Scientist: How can an antibody grip a surface that mixes charged side chains, aromatic rings and exposed backbone? That is the problem at this site on a bacterial DUF4160 domain-containing protein.

The target sequence is: MHEISLFYGIRITMNWNEHNQLHFHVSYADYKATVLIQESRIDKGYIPNRQLKLVLAWCEIHRDELMQNWELSRQDKPLNCINPLI

The starting antibody Fv is: VH: EVQLVQSGAEVKKPGESLKISCKGSGYTDTKLPIGWVRQMPGKGLEWMGDIMPLDSDTTYSEKFKVQVTISADKSISTAYLQWSSLKASDTAMYYCARHNSAKETGSVPFFEYWGQGTLVTVSS VL: DIVMTQTPLSLSVTPGQPASISCRSSQSLTDYDGDNSLHWYLQKPGQSPQLLIYKASNRASGVPDRFSGSGSGTDFTLKISRVEAEDVGVYYCSQRIQQLITFGQGTKVEIK

Structure prediction before any mutation:
């Protein structure tokens, strides 16, 4: 698990060697979820609605960078940090 | 011991407003969502929405999001369900429920504790 | 929305006999941790619902061991090994694999 962004107490991570859907992991407090990069929506899990809105906005802004990190993760290469939501 | 105590039964006419309450005791964690569930007479359970008391963030079922307002006052451990204009079809039992602690049962919350219910009757 | 389908909708049981209730979801309820986000509630006559089983197979505190849950993915079962008079009520399955909660239609259990 690599942290690629952190904002408003929301931690964004990506795993290496994932072969399923194009997604990233989100945590806030004790809540966890996965978010689909291309669809910009929650896949599985639960994040409180306010934080989920922030995550989805960030995902829309940084979709290309997230897609680049997905490709790097498939190649077992270092992931890039992505700017936090301001 | 966690307890959820709801306000008493209501008899109203169509067009009237209403605000019912759900007060928690033994309830200190403002990061645990409170949900509202409707049960129409003789029918099953319908989730209406949740509120996070810490910041009053709400998630609504699409069916209910323009029909009701969910709110909370964390200073008195109370959540509310409110109608601006009641309809006869709002006649139902309304339950509040509190989600479990994510630490104890994983990351996805489910209802662990339920209030006793508030019967709302709307008739001419 | 994820549709939850319970069968049967009504069940009449001789005391001491087993009972089984099925719940099927329109999509998988398995989360990324491998847990199943499927829960069972019992609503006894005149009472509010109470948690019975969480995450498919875990009994809630104070629930007798004659209640058991099983299943994964889209197919789940609640079993009562020996029905007692106090088990009368409506049983609901519920899911929250994502942000929204949906319930099954309910299964009414009666003693005959």
């Amino acid at each position: 698990m690599h942290e690629i962004s952190l904002f408003y107490g929301i931690r964004i991570t990506m795993n290496w060697n994932e072969h399923n859907q194009l997604h990233f992991h989100v945590s806030y407090a004790d809540y966890k979820a996965t978010v689909l990069i291309q669809e910009s929506r929650i896949d599985k899990g639960y994040i409180p609605n306010r934080q989920l809105k922030l995550v989805l906005a960030w995902c829309e802004i940084h979709r290309d960078e997230l897609m680049q990190n997905w490709e790097l993760s498939r190649q077992d290469k270092p992931l890039n940090c992505i700017n936090p939501l301001i | 011991e966690v307890q959820l105590v709801q306000s008493g039964a209501e008899v109203k006419k169509p067009g009237e407003s209403l605000k019912i309450s759900c007060k928690g005791s033994g309830y200190t964690d403002t990061k645990l969502p409170i949900g509202w569930v409707r049960q129409m007479p003789g029918k099953g359970l319908e989730w209406m929405g949740d509120i996070m008391p810490l910041d009053s963030d709400t998630t609504y079922s699409e069916k209910f999001k323009v029909q009701v307002t969910i709110s909370a006052d964390k200073s008195i451990s109370t959540a509310y369900l409110q109608w601006s204009s009641l309809k006869a079809s709002d006649t139902a039992m309304y339950y509040c429920a509190r989600h479990n602690s994510a630490k104890e049962t994983g990351s996805v919350p489910f209802f662990e504790y339920w209030g006793q219910g508030t019967l709302v009757t709307v008739s001419s | 929305d994820i549709v939850m389908t319970q069968t049967p909708l009504s069940l009449s049981v001789t005391p001491g006999q087993p009972a089984s209730i099925s719940c099927r979801s329109s999509q998988s309820l398995t989360d990324y941790d491998g847990d199943n986000s499927l829960h069972w509630y019992l609503q006894k006559p005149g009472q509010s619902p109470q948690l019975l089983i969480y995450k498919a197979s875990n009994r809630a505190s104070g629930v007798p061991d004659r209640f058991s849950g099983s299943g994964s993915g889209t197919d789940f079962t609640l079993k009562i090994s020996r029905v007692e008079a106090e088990d009368v009520g409506v049983y609901y399955c519920s899911q929250r694999i994502q942000q929204l909660i949906t319930f099954g239609q309910g299964t009414k259990v009666e003693i005959k």

Colleague: Every structure and outcome here comes from computation, with nothing measured experimentally. Numbering runs sequentially along each chain, without an antibody scheme. Each step is compared with the working design, the best so far.

Scientist: What does heavy K31L do in CDR-H1?

Colleague: Heavy Lys31 hydrogen-bonds through its backbone to target Tyr31. Leucine gives a predicted gain and enters the working design. The same bond persists, so the contacts leave the gain unexplained.

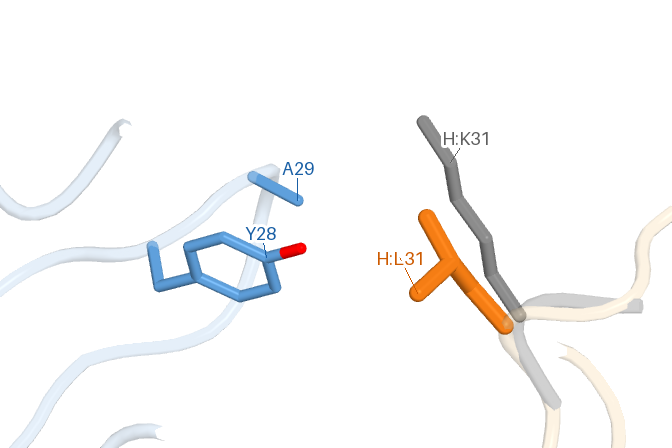
Heavy K31L near target Tyr28 and Ala29, with the old side chain gray, the new one orange and target residues blue. Only one of the repeated predictions is pictured each time, with dashes for its possible hydrogen bonds; the text goes by what most predictions agree on, which may be fewer bonds.

Scientist: And heavy D55E, in CDR-H2?

Colleague: Heavy Asp55 meets target Arg50 through packing, a salt bridge and a backbone hydrogen bond. Predicted affinity is lower, so aspartate stays. Glutamate only grazes Arg50 and its neighbors, probably because the extra methylene misplaces the charge.

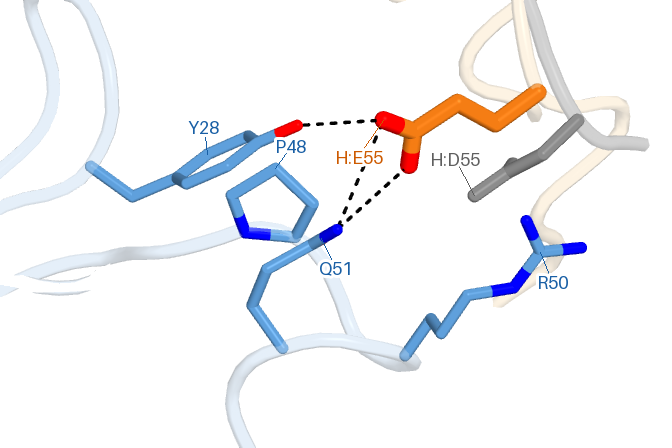
Heavy D55E with target Tyr28, Pro48, Arg50 and Gln51.

Scientist: What about light I97V, in CDR-L3?

Colleague: Light Ile97 rests against target Lys44 and shares a backbone hydrogen bond with target Gly45. Predicted affinity is essentially unchanged, and isoleucine stays. Valine only brushes Gly45, and light Asp33 loses its salt bridge to target Lys32, apparently at little cost.

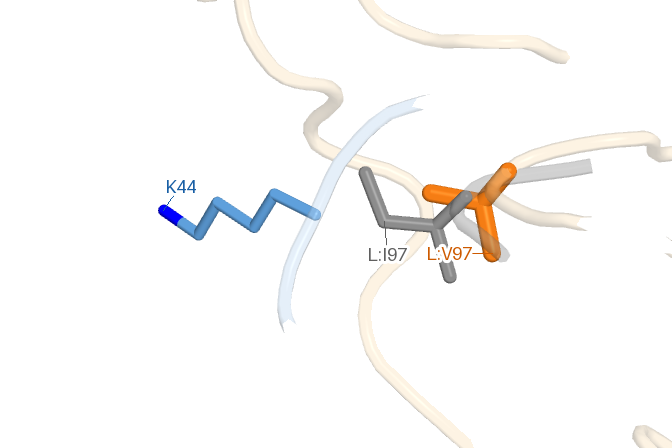
Light I97V beside target Lys44.

Scientist: How does heavy D55N fare?

Colleague: This neutralizes the aspartate paired with target Arg50. It is predicted to impair binding and is dropped. Asparagine keeps the packing and backbone bond but lacks the salt bridge, suggesting that charge matters along with length.

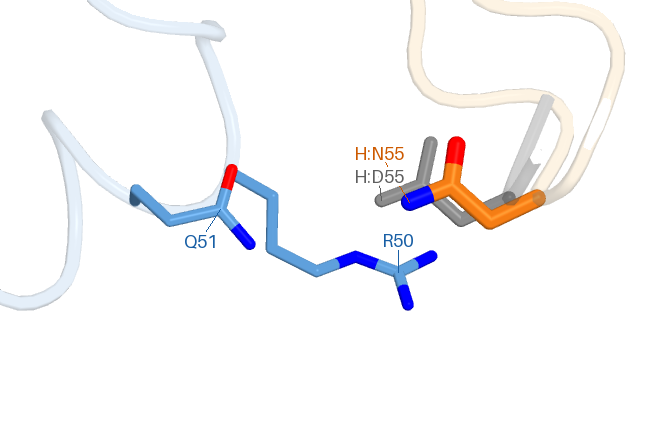
Heavy D55N with target Arg50 and Gln51.

Scientist: Suppose heavy L31G comes with light T30D, in CDR-L1?

Colleague: The old residues make backbone hydrogen bonds to target Tyr31 and Lys44, respectively. The pair is predicted to stabilize the complex, and both carry forward. Glycine has no lasting contact, while light Asp30 forms a salt bridge with Lys44. Heavy Asp57, heavy Ser107 and light Asp31 gain bonds to target backbone, though salt bridges elsewhere disappear. The new charge pair may help, but neither substitution is isolated.

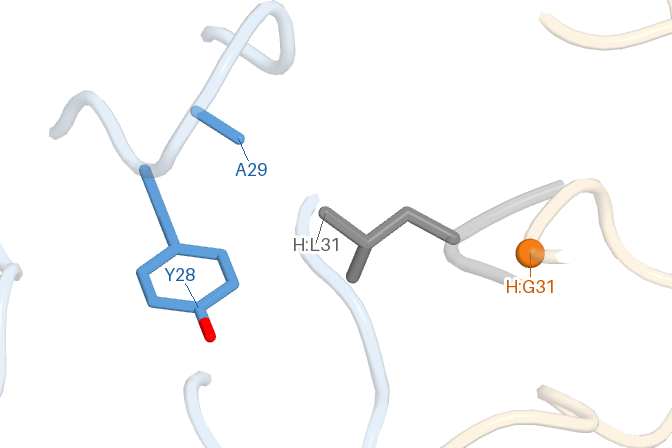
Heavy L31G near target Tyr28 and Ala29.

Scientist: What of heavy N100G, in CDR-H3, with light D30T?

Colleague: Heavy Asn100 has no persistent target contact, and light Asp30 pairs with target Lys44. The predicted loss is large, so neither is kept. Threonine trades the salt bridge for a backbone bond, and several CDR-H3 contacts with target Asp30, Tyr31 and Lys32 disappear. Glycine may loosen that loop, but the two effects cannot be separated.

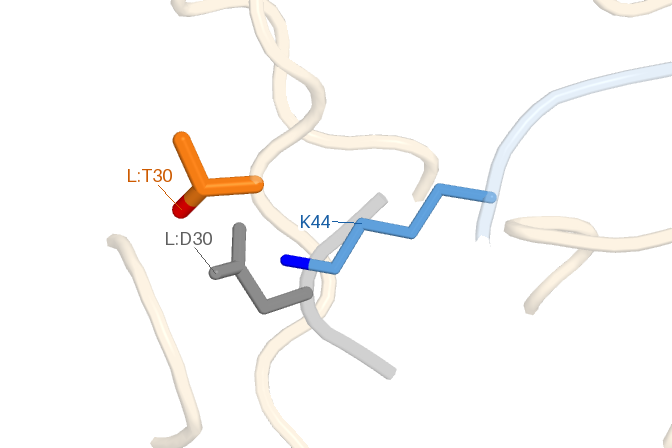
Light D30T beside target Lys44.

Scientist: And heavy D57I with light R96K?

Colleague: Heavy Asp57 lies against target Asn49 and Arg50 and hydrogen-bonds to their backbone, while light Arg96 skims target Tyr46. Predicted affinity is far lower, and both are discarded. The variant cannot be placed reliably, so its contacts are unknown. Isoleucine's side chain cannot hydrogen-bond, but either substitution could be responsible.

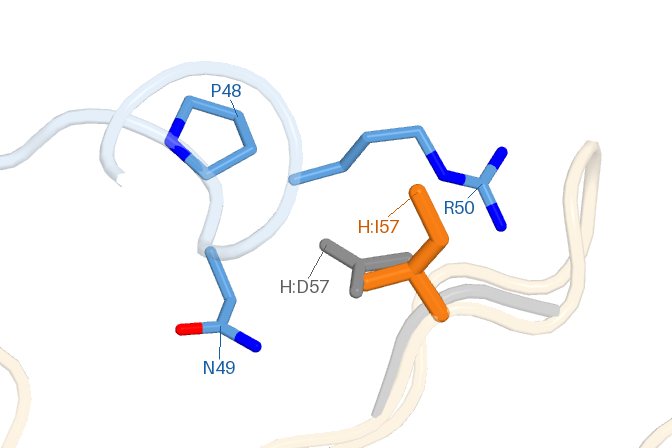
Heavy D57I, laid onto the earlier design's pose, with target Pro48, Asn49 and Arg50.

Scientist: What happens with heavy A102K, in CDR-H3?

Colleague: Heavy Ala102 nestles against target Asp30 and Tyr31. Lysine is predicted to destabilize the complex, so alanine remains. Despite the nearby acid, lysine finds no stable partner, perhaps because it is too long for this spot.

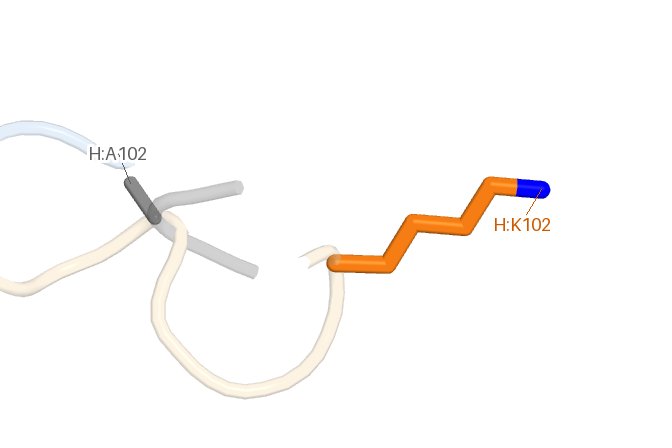
Heavy A102K, with the old binder laid onto the new pose and no target residue close enough to draw.

Scientist: And heavy T58S, in CDR-H2?

Colleague: Heavy Thr58 bonds through its backbone to target Asn49. Predicted binding hardly moves, and threonine stays. Serine scarcely reaches Asn49, while heavy Asp57 exchanges its bond to that residue's backbone for a salt bridge with target Lys53, possibly compensating.

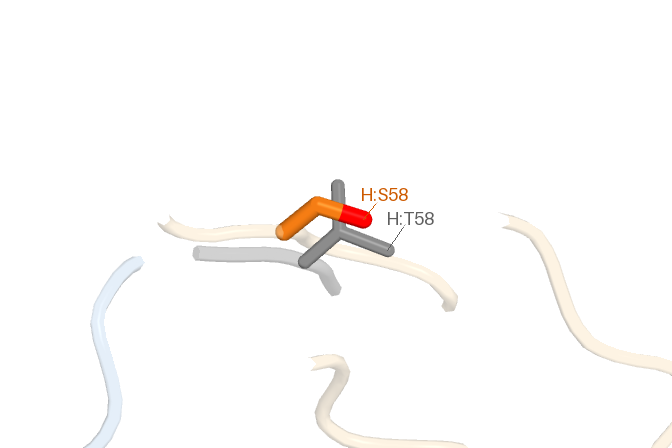
Heavy T58S, with no target residue close enough to draw.

Scientist: Next door, what does heavy T59E do?

Colleague: Heavy Thr59 makes only glancing contact with target Asn49. Predicted affinity is higher with glutamate, which joins the working design. It packs against Asn49 without a new salt bridge, so longer reach is the likely benefit.

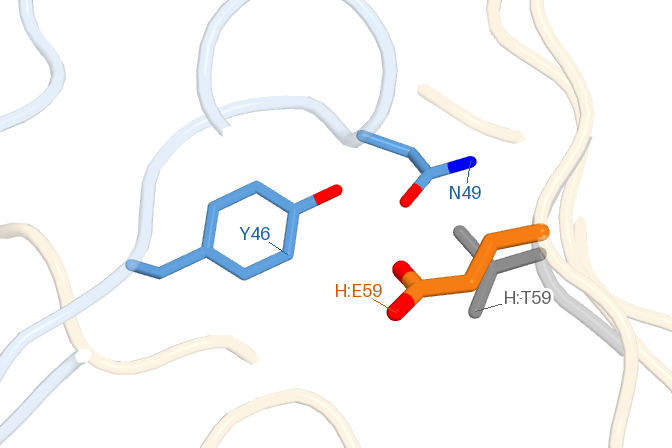
Heavy T59E with target Tyr46 and Asn49.

Scientist: How about light R96E, in CDR-L3?

Colleague: Light Arg96 now leans on target Tyr46. Reversing the charge brings a large predicted loss, so arginine stays. No dependable pose emerges to explain it, though glutamate would plausibly suit an aromatic ring less than arginine's flat, positive group does.

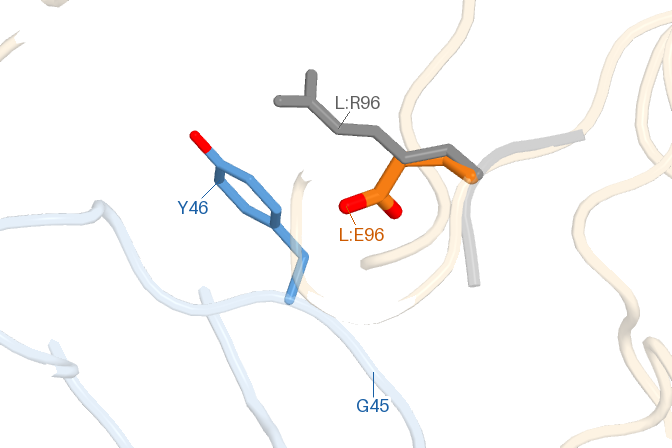
Light R96E, laid onto the earlier design's pose, with target Gly45 and Tyr46.

Scientist: What does heavy S107D do in CDR-H3?

Colleague: Heavy Ser107 sits against target Tyr31 and Lys32 and hydrogen-bonds to the backbone of target Lys32 and Tyr46. Aspartate is predicted to impair binding severely and is set aside. Those bonds vanish, leaving faint contacts. The site probably needs a hydrogen-bond donor, which a carboxylate lacks.

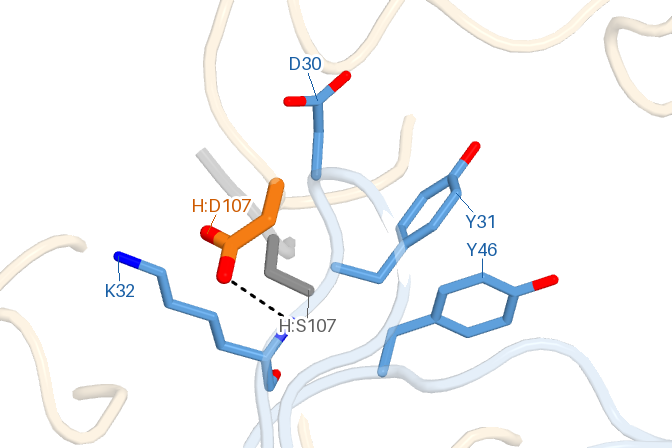
Heavy S107D with target Asp30, Tyr31, Lys32 and Tyr46.

Scientist: And heavy D55Y?

Colleague: A ring replaces the aspartate that pairs with target Arg50. The result is a predicted loss, and aspartate is retained. Tyrosine still lies against Arg50, but without the salt bridge or backbone bond. Together with glutamate and asparagine, this points to a preference for a short acid.

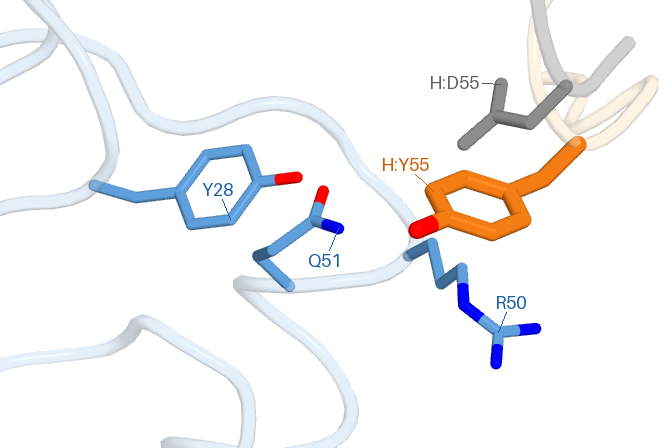
Heavy D55Y with target Tyr28, Arg50 and Gln51.

Scientist: What about heavy S107T?

Colleague: This adds a methyl group to the serine contacting target Tyr31, Lys32 and Tyr46. Predicted affinity is about level, so serine stays. Threonine preserves the packing and the bonds to target backbone, consistent with the hydroxyl being what counts.

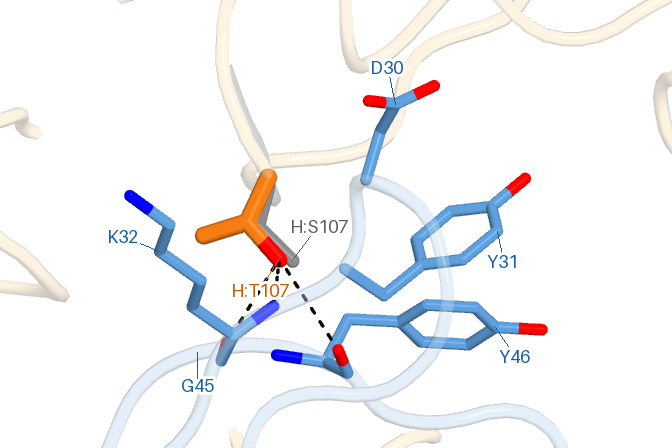
Heavy S107T with target Tyr31, Lys32 and Tyr46.

Scientist: And heavy S107N together with light D30E?

Colleague: That alters the same serine and the aspartate paired with target Lys44. The combination is predicted to destabilize the complex and is not kept. Asparagine, also a donor, retains serine's contacts, whereas glutamate loses the salt bridge. That casts suspicion on the longer acid, although this step does not isolate it.

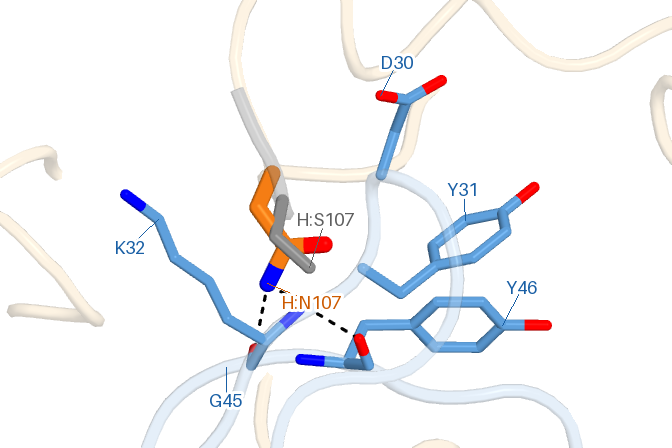
Heavy S107N with target Tyr31, Lys32 and Tyr46.

Scientist: How does light Q99E fare in CDR-L3?

Colleague: Light Gln99 touches target Ile42, Tyr46 and Leu52 and hydrogen-bonds to the backbone of target Ile47. Predicted affinity is lower, so glutamine remains. Of those contacts, glutamate keeps only Leu52. It probably suffers from losing the amide donor and bringing charge among nonpolar groups.

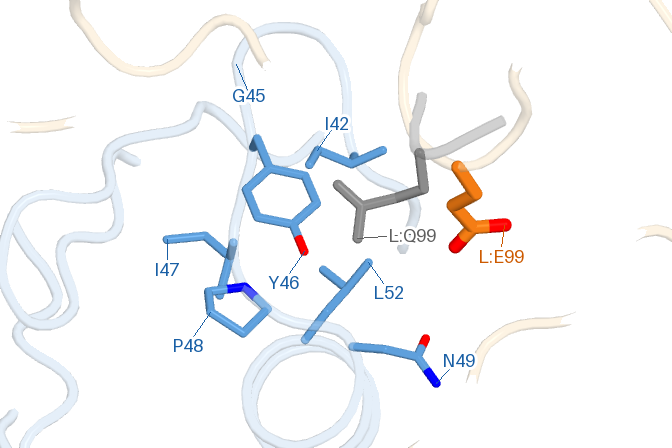
Light Q99E with target Ile42, Tyr46, Ile47 and Leu52.

Scientist: What does heavy P33I do in CDR-H1?

Colleague: Heavy Pro33 just brushes target Tyr31. Isoleucine brings a predicted loss and is dropped. It reaches target Tyr46, but heavy Ser107 loses its bonds to target backbone and its packing against target Lys32, which likely outweighs the added contact.

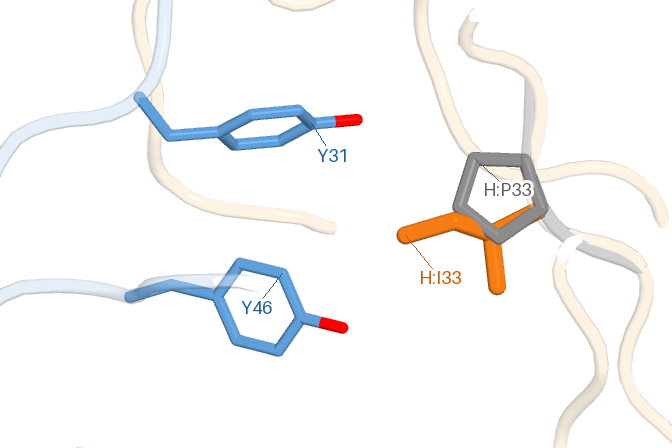
Heavy P33I with target Tyr31 and Tyr46.

Scientist: And heavy P33Y?

Colleague: The same proline, lightly touching target Tyr31, becomes aromatic. This is predicted to impair binding greatly, so proline stays. Tyrosine contacts target Tyr46 and Pro48 and bonds to the backbone of target Asn49, while heavy Ser107 loses its packing against target Lys32. Those contacts hardly explain so large a loss. Both replacements may crowd the site or disturb a loop shape that proline supports.

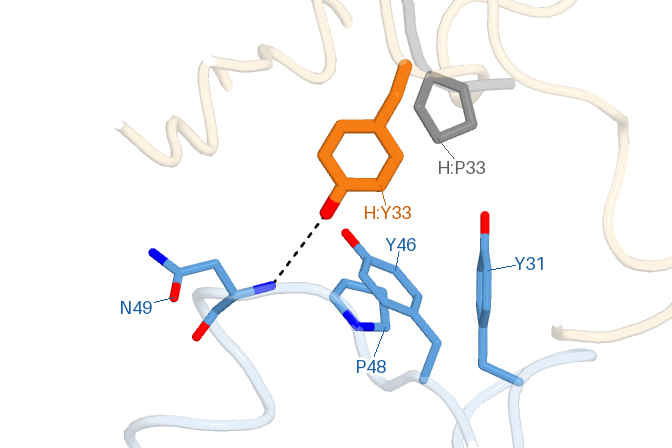
Heavy P33Y with target Tyr31, Tyr46, Pro48 and Asn49.

Scientist: Which design comes out best overall?

Colleague: The one carrying heavy K31G, heavy T59E and light T30D relative to the start. Its predicted affinity is far higher than the starting design's, with moderate confidence in the modelled interface.

Its sequence is: VH: EVQLVQSGAEVKKPGESLKISCKGSGYTDTGLPIGWVRQMPGKGLEWMGDIMPLDSDTEYSEKFKVQVTISADKSISTAYLQWSSLKASDTAMYYCARHNSAKETGSVPFFEYWGQGTLVTVSS VL: DIVMTQTPLSLSVTPGQPASISCRSSQSLDDYDGDNSLHWYLQKPGQSPQLLIYKASNRASGVPDRFSGSGSGTDFTLKISRVEAEDVGVYYCSQRIQQLITFGQGTKVEIK

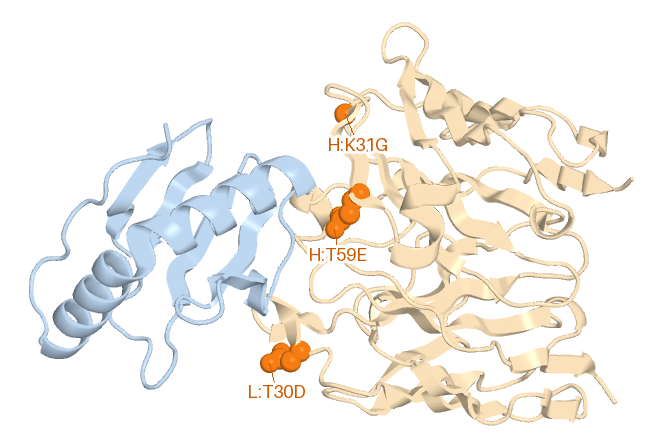
The whole final complex, with the target pale blue, the binder pale orange and side chains that differ from the start as orange spheres.

Scientist: So what does this target want from a binder?

Colleague: The predictions favor short acids facing its basic residues: heavy Asp55 at target Arg50 and, less certainly, light Asp30 at target Lys44. They also favor hydrogen bonds to its backbone, from a small hydroxyl at heavy 107, a neutral amide at light 99 and probably aspartate at heavy 57.

For packing, they favor heavy Glu59 reaching target Asn49, small heavy Ala102 beside target Tyr31, and light Arg96 against target Tyr46. Heavy Met52, heavy Pro109 and light Tyr32 also line the interface, though no step varies them.

They argue against lengthening the short acids, neutralizing heavy Asp55, placing acids at heavy 107, light 96 or light 99, and enlarging heavy Pro33 or Ala102. In these models, a charge seems useful only where it is well placed, and extra contacts can come with lower predicted affinity.